Side-chain edits in a nanobody modelled against a Legionellaceae PRC-barrel domain

The target is a PRC-barrel domain-containing protein from Legionellaceae.

Target sequence: MENNGIVKSGELTGTKVMNPTHENLGEIAEVVIDKLSGKVNYLVLDFGGFLGFGNKFFAVPWNLFLYDNKDDCFILNVDKQRLKDAPGFDKDHWPNFSAPEFTTTISGFYTSGKL

Starting nanobody, numbered sequentially along the chain: QVQLQESGGGLVQAGGSLRLSCAVSGITAGDYDAYWYRQAPGKQRELVAIIYTDGETRYADSAKGRFTISRDNTKNTVYLQMDNLKPEDTAVYYCNAGHDGFLYWGQGTQVTVSS

Modelled complex:
């Protein structure tokens, strides 16, 4: 992924996600864009999608991801066991990403769940 | 351009101490979380320590009680003080900084602990 301030959505999907201790957190499944503003609000993390076991998805604020060109992955600063308790959803029952309750819950979790 | 340069590595006898330095340019002091990683030959890279922008720190179990991460914002430099070194601490040590969606790596500094 090039560091030039622009990324193609196809480069995001399928990218492996690790935490700072190199635990596999899964892979990016979707990009969530606010259609009125064009702002990317979330990336959807398929937890365990690298291994193919997970049906559990997480919406993670876009600004929490750091791209690591050395290992070609995103780094997300969250403990893996803590992430299992995060607000999640299955791929067939997507939440209302714009609901204030959802936004507040997500922000609160990722502030408290960092390593 | 963001650049990180480690220094302070070398050969030391078991039980000795070293202080590693990571000079950061291209990012305002205090505007990034900083990490120390290490990688021994034939092993996976492992996290050693984190210092967050608010000054809070975290340590890997292998480093607790022996290593101290710190920063000097006037020099924009991150440190790793390593005490009571053991041969198992022999590795290349890397500093990292997260900024603008990317994790930046230094080139690494070799630490060799002789028995």
């Amino acid at each position: 992924m090039e560091n030039n301030g622009i990324v193609k959505s196809g480069e995001l999907t399928g990218t492996k996600v690790m935490n700072p201790t190199h635990e596999n957190l899964g892979e990016i499944a979707e990009v969530v864009i606010d259609k009125l503003s064009g702002k990317v609000n979330y990336l959807v993390l398929d937890f365990g999608g690298f291994l193919g076991f997970g049906n559990k998805f997480f919406a993670v604020p876009w600004n929490l991801f750091l791209y690591d060109n050395k290992d070609d992955c995103f780094i997300l600063n969250v403990d893996k066991q803590r992430l299992k308790d995060a607000p999640g959803f299955d791929k067939d029952h997507w939440p209302n990403f714009s609901a204030p309750e959802f936004t507040t819950t997500i922000s609160g979790f990722y502030t408290s769940g960092k390593l | 351009q963001v650049q990180l340069q480690e220094s302070g590595g070398g050969l030391v006898q078991a039980g000795g101490s070293l202080r590693l330095s990571c000079a950061v340019s291209g990012i305002t002091a205090g505007d990034y979380d900083a990490y120390w990683y290490r990688q021994a030959p034939g092993k996976q890279r492992e996290l050693v320590a984190i210092i967050y922008t608010d000054g809070e720190t975290r340590y890997a179990d292998s480093a607790k009680g022996r290593f101290t991460i710190s920063r000097d914002n006037t020099k924009n430099t991150v440190y790793l003080q390593m005490d009571n070194l053991k041969p198992e601490d022999t590795a290349v040590y890397y500093c990292n900084a997260g900024h603008d969606g990317f994790l930046y790596w230094g080139q690494g500094t070799q630490v060799t602990v002789s028995s």

Nothing here is measured, and every structure and effect on binding comes from a predictive model.

(1) The first variant combines G98→R and F102→Y in the binder's CDR3. In the parent sequence, G98 only grazes target L66, while F102 rests against target E2, N3 and Y67. Predicted binding is greatly reduced, and the model finds no reliable placement for the nanobody. Arginine may be too large for a site occupied by glycine, although the added hydroxyl at 102 could also contribute.

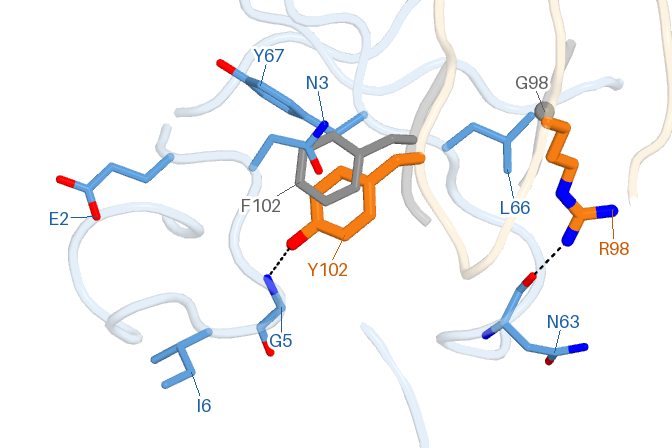
Binder edits G98→R and F102→Y near target N3, L66 and Y67, with old side chains in gray, new ones in orange and target residues in blue. Dashes in these pictures mark polar contacts in a single prediction; some don't hold up in repeat predictions, and the text doesn't count them.

(2) G98→W is next paired with F102→Y, again replacing the glycine beside target L66 and the phenylalanine against target E2, N3 and Y67. The modelled interaction gets much weaker, with no trustworthy structure. Crowding at 98 would fit both arginine and tryptophan, but the variants share Y102, so the cause remains open.

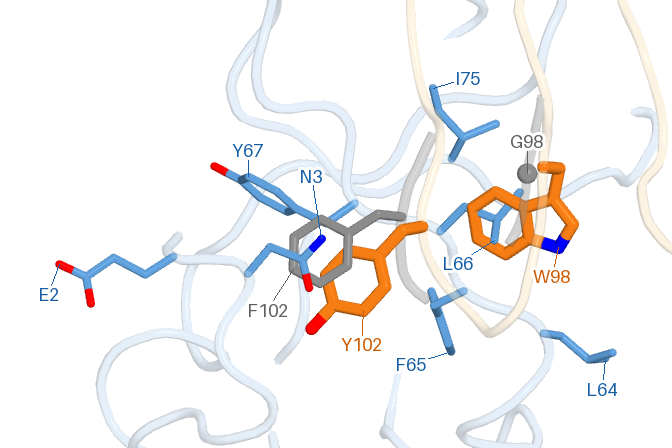
G98→W and F102→Y, overlaid on the parent's pose, with target N3, L66 and Y67.

(3) F102→M alone exchanges the binder's ring against target E2, N3 and Y67 for a flexible nonpolar chain. Predicted binding is essentially unchanged. Methionine keeps the packing on N3 and Y67 but gives up E2, suggesting that neither aromaticity nor the E2 contact is essential. The parent sequence is retained.

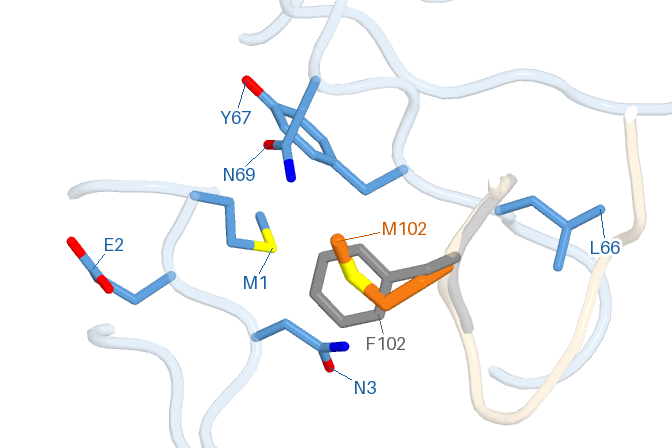
F102→M with target E2, N3 and Y67.

(4) This variant carries G101→D and Y104→V in CDR3. The backbone of G101 hydrogen-bonds to that of target Y67, and Y104 hydrogen-bonds to target N3. The predicted effect is strongly negative, and the binding arrangement becomes uncertain. Valine cannot supply the tyrosine's side-chain bond, and aspartate puts a charge beside the paired backbones. Either could be responsible.

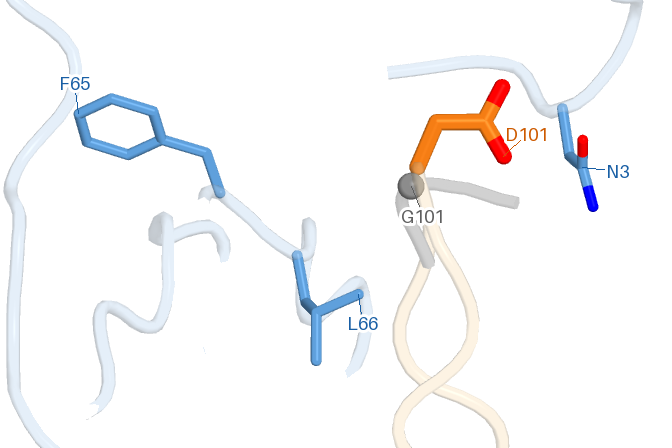
G101→D, overlaid on the parent's pose, with target N3, F65 and L66.

(5) In CDR2, I50→Q places a polar amide where the binder's isoleucine packs against target L115. Computed binding stays about level. Q50 only brushes target P20 and N77. Binder Y52 and R58 lose their hydrogen bonds to the L115 backbone, and R58 its packing there, while binder E56 settles against target K114. That gain may offset the losses, but the edit is not carried forward.

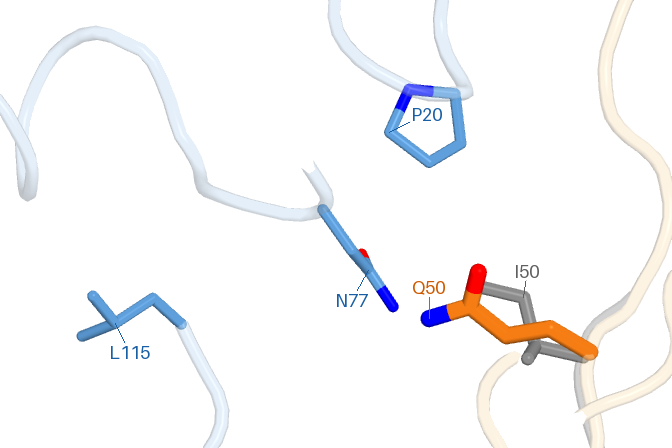
I50→Q with target P20, N77 and L115.

(6) G101→L adds a side chain to a binder residue that meets target Y67 through a backbone hydrogen bond. The predicted effect is neutral. The bond survives, and leucine packs against target W62 and N63. Elsewhere, binder Y52 gains packing on target N77, and binder F102 trades target E2 for N69. Position 101 apparently has room for a side chain, although the extra contacts bring no clear benefit, and the parent sequence stands.

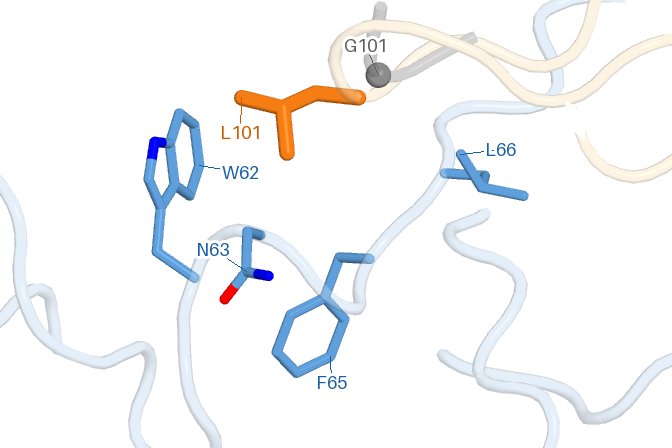
G101→L with target W62, N63, F65 and L66.

(7) L103→T shortens a CDR3 residue that packs on target L66 and D68 and forms a backbone hydrogen bond with target Y67. Computed binding goes down sharply, leaving no dependable model of the complex. Threonine is smaller, more polar and branched next to the backbone. It probably cannot reproduce the leucine's fit against this target strand, even though its backbone could in principle make the same bond.

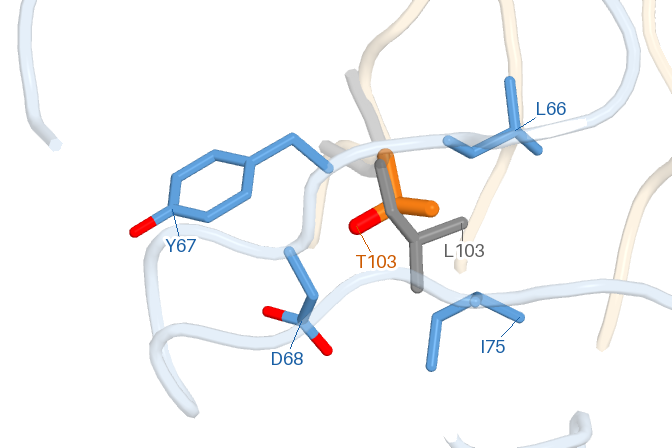
L103→T with target L66, Y67, D68 and I75.

(8) F102→R introduces a positive charge where the binder's phenylalanine lies against target E2, N3 and Y67. The edit is computed to be highly unfavorable, and the nanobody is no longer placed with confidence. Although E2 might seem an attractive partner for arginine, the contrast with methionine suggests that this site prefers a nonpolar side chain.

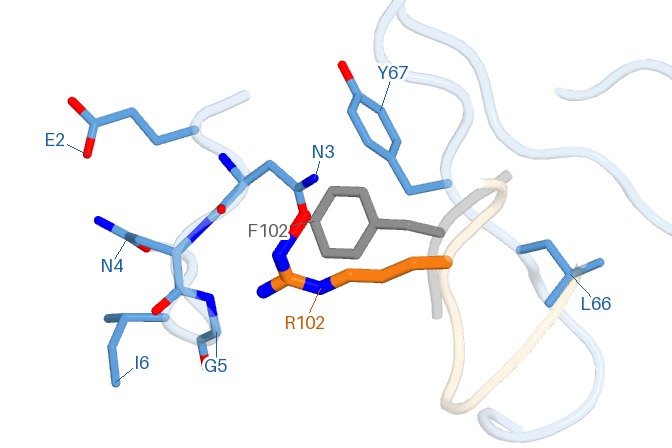
F102→R with target E2, N3, L66 and Y67.

(9) Y52→T and L103→M are made together. Binder Y52 packs on target K114 and hydrogen-bonds to target N77 and the L115 backbone, while binder L103 lies along target L66 to D68. Predicted binding is reduced, and the model offers no reliable contacts. Threonine probably lacks the reach of tyrosine, but methionine's different shape may also matter.

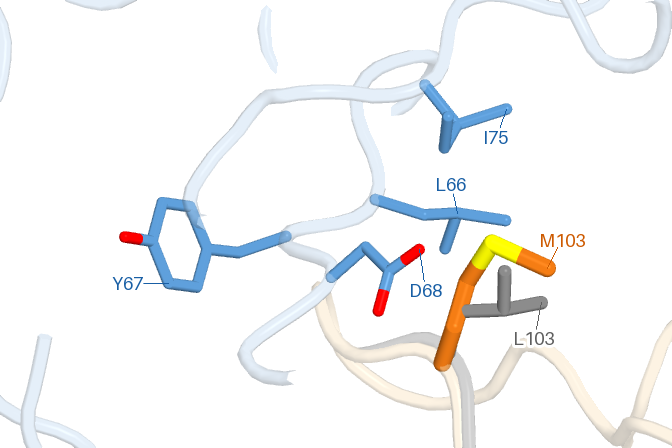
L103→M with target L66, Y67, D68 and I75.

(10) The next variant combines E56→K with L103→E. Binder E56 makes only glancing contact with target K114, and binder L103 packs on target L66 and D68. The modelled interaction gets far weaker, without a convincing bound structure. Each edit could bring like charges together, lysine near K114 and glutamate near D68, so neither can be singled out.

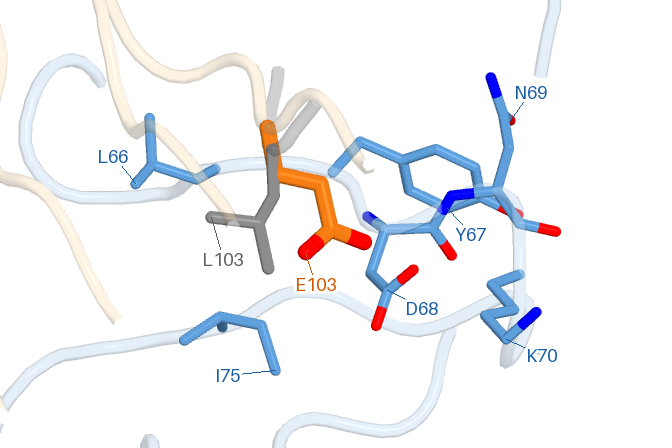
L103→E, overlaid on the parent's pose, with target L66, D68 and K70.

(11) Y35→H in CDR1 accompanies F102→L in CDR3. The binder's tyrosine packs on target P20, and its phenylalanine on target E2, N3 and Y67. Computed binding falls steeply, and the position of the nanobody is unresolved. Because methionine is tolerated at 102, suspicion falls more on the smaller, more polar histidine, which may cover the proline poorly. This variant does not separate the edits.

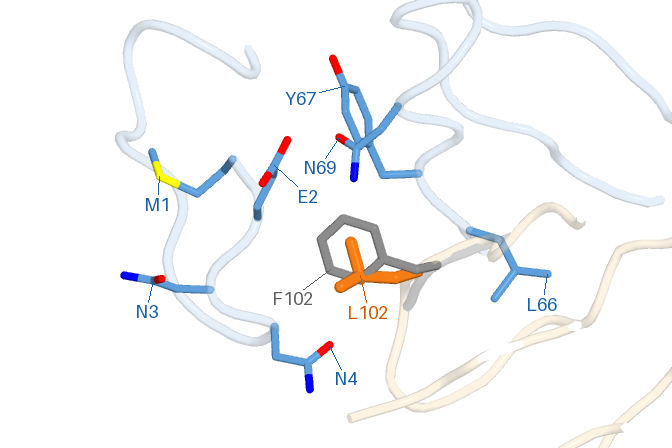
F102→L with target E2, N3, L66 and Y67.

(12) Y52→W enlarges the CDR2 ring that packs on target K114 and hydrogen-bonds to target N77 and the L115 backbone. The predicted effect is negative, with no secure placement of the binder. Tryptophan remains aromatic but lacks the hydroxyl and has a different outline. Together with the earlier threonine variant, this suggests a need for tyrosine's particular reach and bonding geometry.

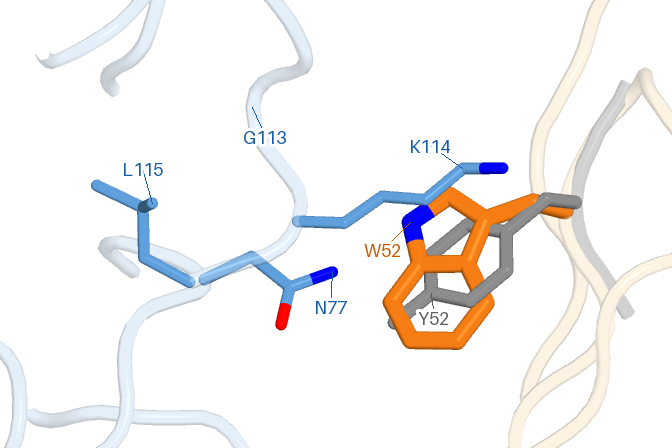
Y52→W with target N77, G113, K114 and L115.

(13) G98→N alone replaces the binder glycine that skims target L66. Predicted binding is severely reduced, and no credible complex emerges. Even a modest side chain is thus costly without any edit at 102. All the substitutions tried at 98 are consistent with a tight space, or with a loop conformation that depends on glycine.

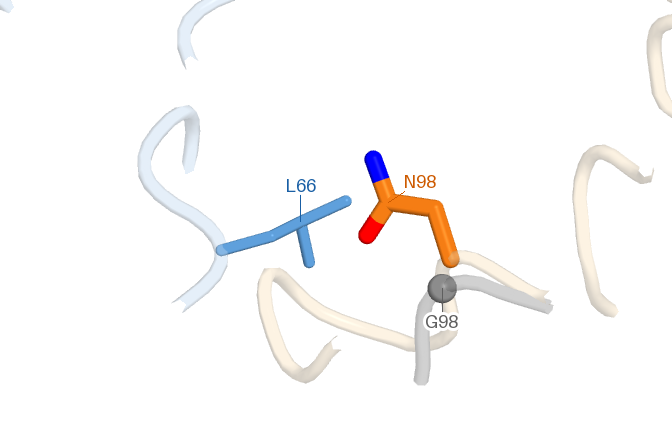
G98→N, overlaid on the parent's pose, with target L66.

(14) E56→D is combined with F102→L. Binder E56 is only marginally in contact with target K114, whereas binder F102 packs on target E2, N3 and Y67. The modelled interaction gets much stronger, and this variant becomes the parent sequence. D56 packs against K114 and forms a salt bridge with it, while L102 lightly touches target N3, L66 and Y67. Binder Y35 gains a hydrogen bond to target N77, and binder I50 and Y52 gain packing on target P20 and N77, respectively. Binder Y104 loses its bond to target N3. The shorter acid plausibly positions its charge better, but neither edit is tested alone, so the credit belongs to the pair.

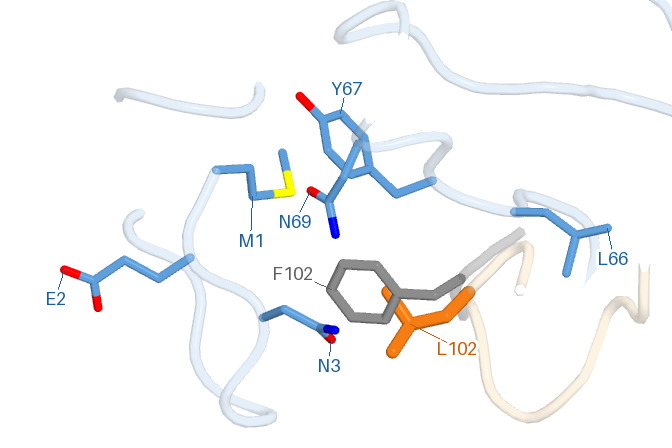
F102→L with target N3, L66 and Y67.

(15) In the new parent sequence, binder D54 also forms a salt bridge with target K114, and D54→E lengthens this side chain by a methylene group. The edit is computed to be very unfavorable. E54 keeps the salt bridge, but binder D56 loses both its bridge and its packing with K114, and binder Y35 loses its bond to target N77. The longer acid appears to preserve its own contact at the expense of the surrounding network.

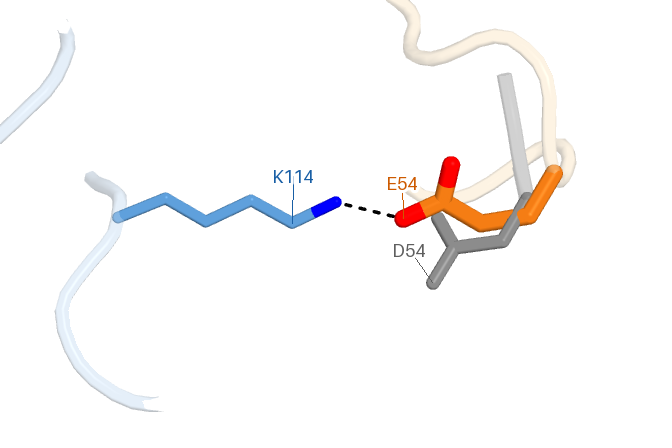
D54→E with target K114.

(16) L102→N and L103→I alter adjacent CDR3 residues. L102 lightly touches target N3, L66 and Y67, while L103 packs on target L66 and D68 and bonds to the Y67 backbone. Computed binding goes down substantially. N102 grazes target E2, L66 and Y67, and I103 keeps the backbone bond while extending its packing to target Y67 and I75. These contacts do not explain the loss. Polarity at 102 or branching near the backbone at 103 may be involved.

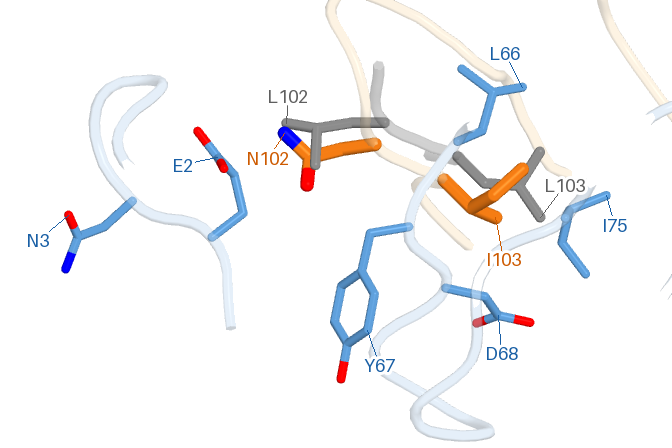
L102→N and L103→I with target E2, L66, Y67, D68 and I75.

(17) D54→N replaces the binder aspartate paired with target K114 by a neutral residue of nearly the same size. The predicted effect is large and negative, and the model cannot settle on a bound arrangement. Asparagine cannot form a salt bridge. Taken with the glutamate variant, this implies that position 54 needs both a negative charge and a short side chain.

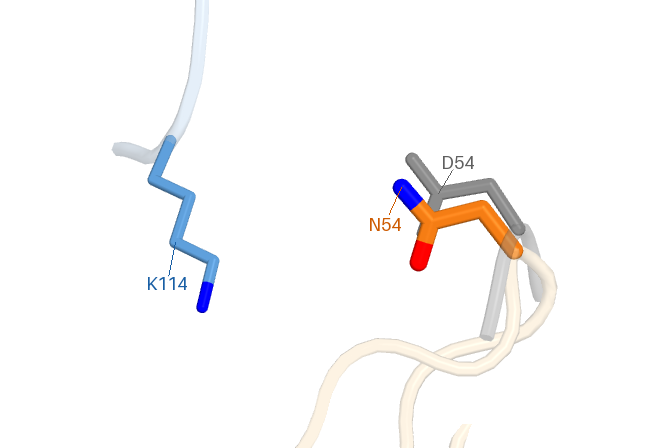
D54→N with target K114.

(18) D54→M and L103→M replace the binder's aspartate at target K114 and its leucine against target L66 and D68. Predicted binding is much reduced, with no reliable structure to inspect. Removing the charge at 54 could suffice, as the asparagine variant indicates, so the effect of methionine at 103 remains unresolved.

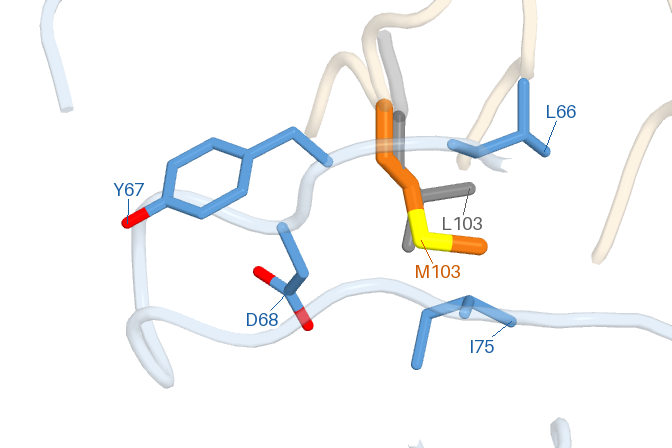
L103→M with target L66, Y67, D68 and I75.

(19) R58→Y changes a CDR2 residue that hydrogen-bonds to the backbone of target L115. Predicted binding is improved, and the edit is kept. Y58 gives up the hydrogen bond and instead packs on target T21 and L115. A broad ring probably suits these surfaces, and removing a positive charge in the neighborhood of target K114 may also help.

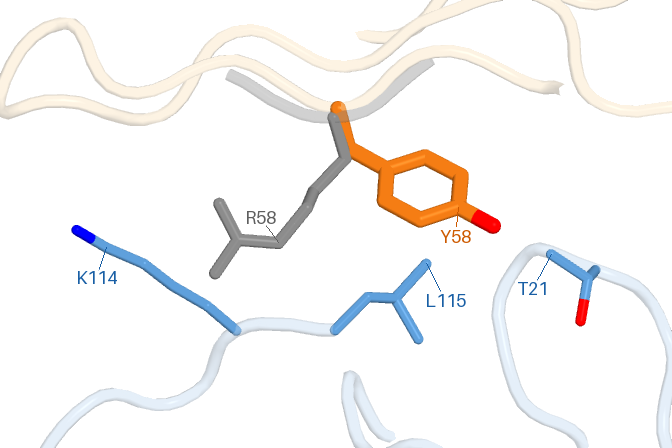
R58→Y with target T21, K114 and L115.

The best design overall carries E56→D, R58→Y and F102→L. Its predicted binding is greatly improved over the starting nanobody, and its interface is modelled with confidence.

Final sequence: QVQLQESGGGLVQAGGSLRLSCAVSGITAGDYDAYWYRQAPGKQRELVAIIYTDGDTYYADSAKGRFTISRDNTKNTVYLQMDNLKPEDTAVYYCNAGHDGLLYWGQGTQVTVSS

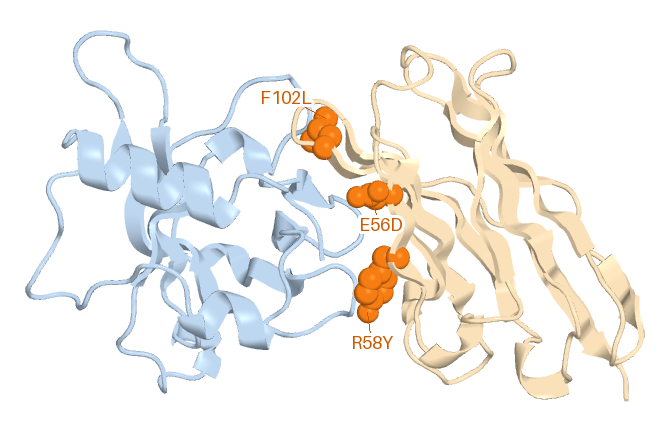
The final complex, with the target in pale blue, the binder in pale orange and side chains that differ from the start as orange spheres.

Against this target, the predictions favor short acids at binder positions 54 and 56, both paired with target K114. They favor tyrosine at 52, bonding to target N77 and the L115 backbone, and at 58, packing on target T21 and L115. Target P20 is covered by binder Y35, Y37, L47 and I50, with Y35 also bonding to target N77. The framework further contributes R45, paired with target D71, and W105, against target D68 and K70, although no framework position is varied.

In CDR3, the predictions favor preserving the backbone bonds from binder 101 and 103 to target Y67, with glycine at 98, leucine at 103 and a nonpolar residue such as leucine at 102. Leucine at 101 and glutamine at 50 are tolerated without computed gain. The edits to avoid, on the evidence of single substitutions, are lengthening or neutralizing D54, tryptophan at 52, arginine at 102, threonine at 103 and even a side chain as modest as asparagine at 98.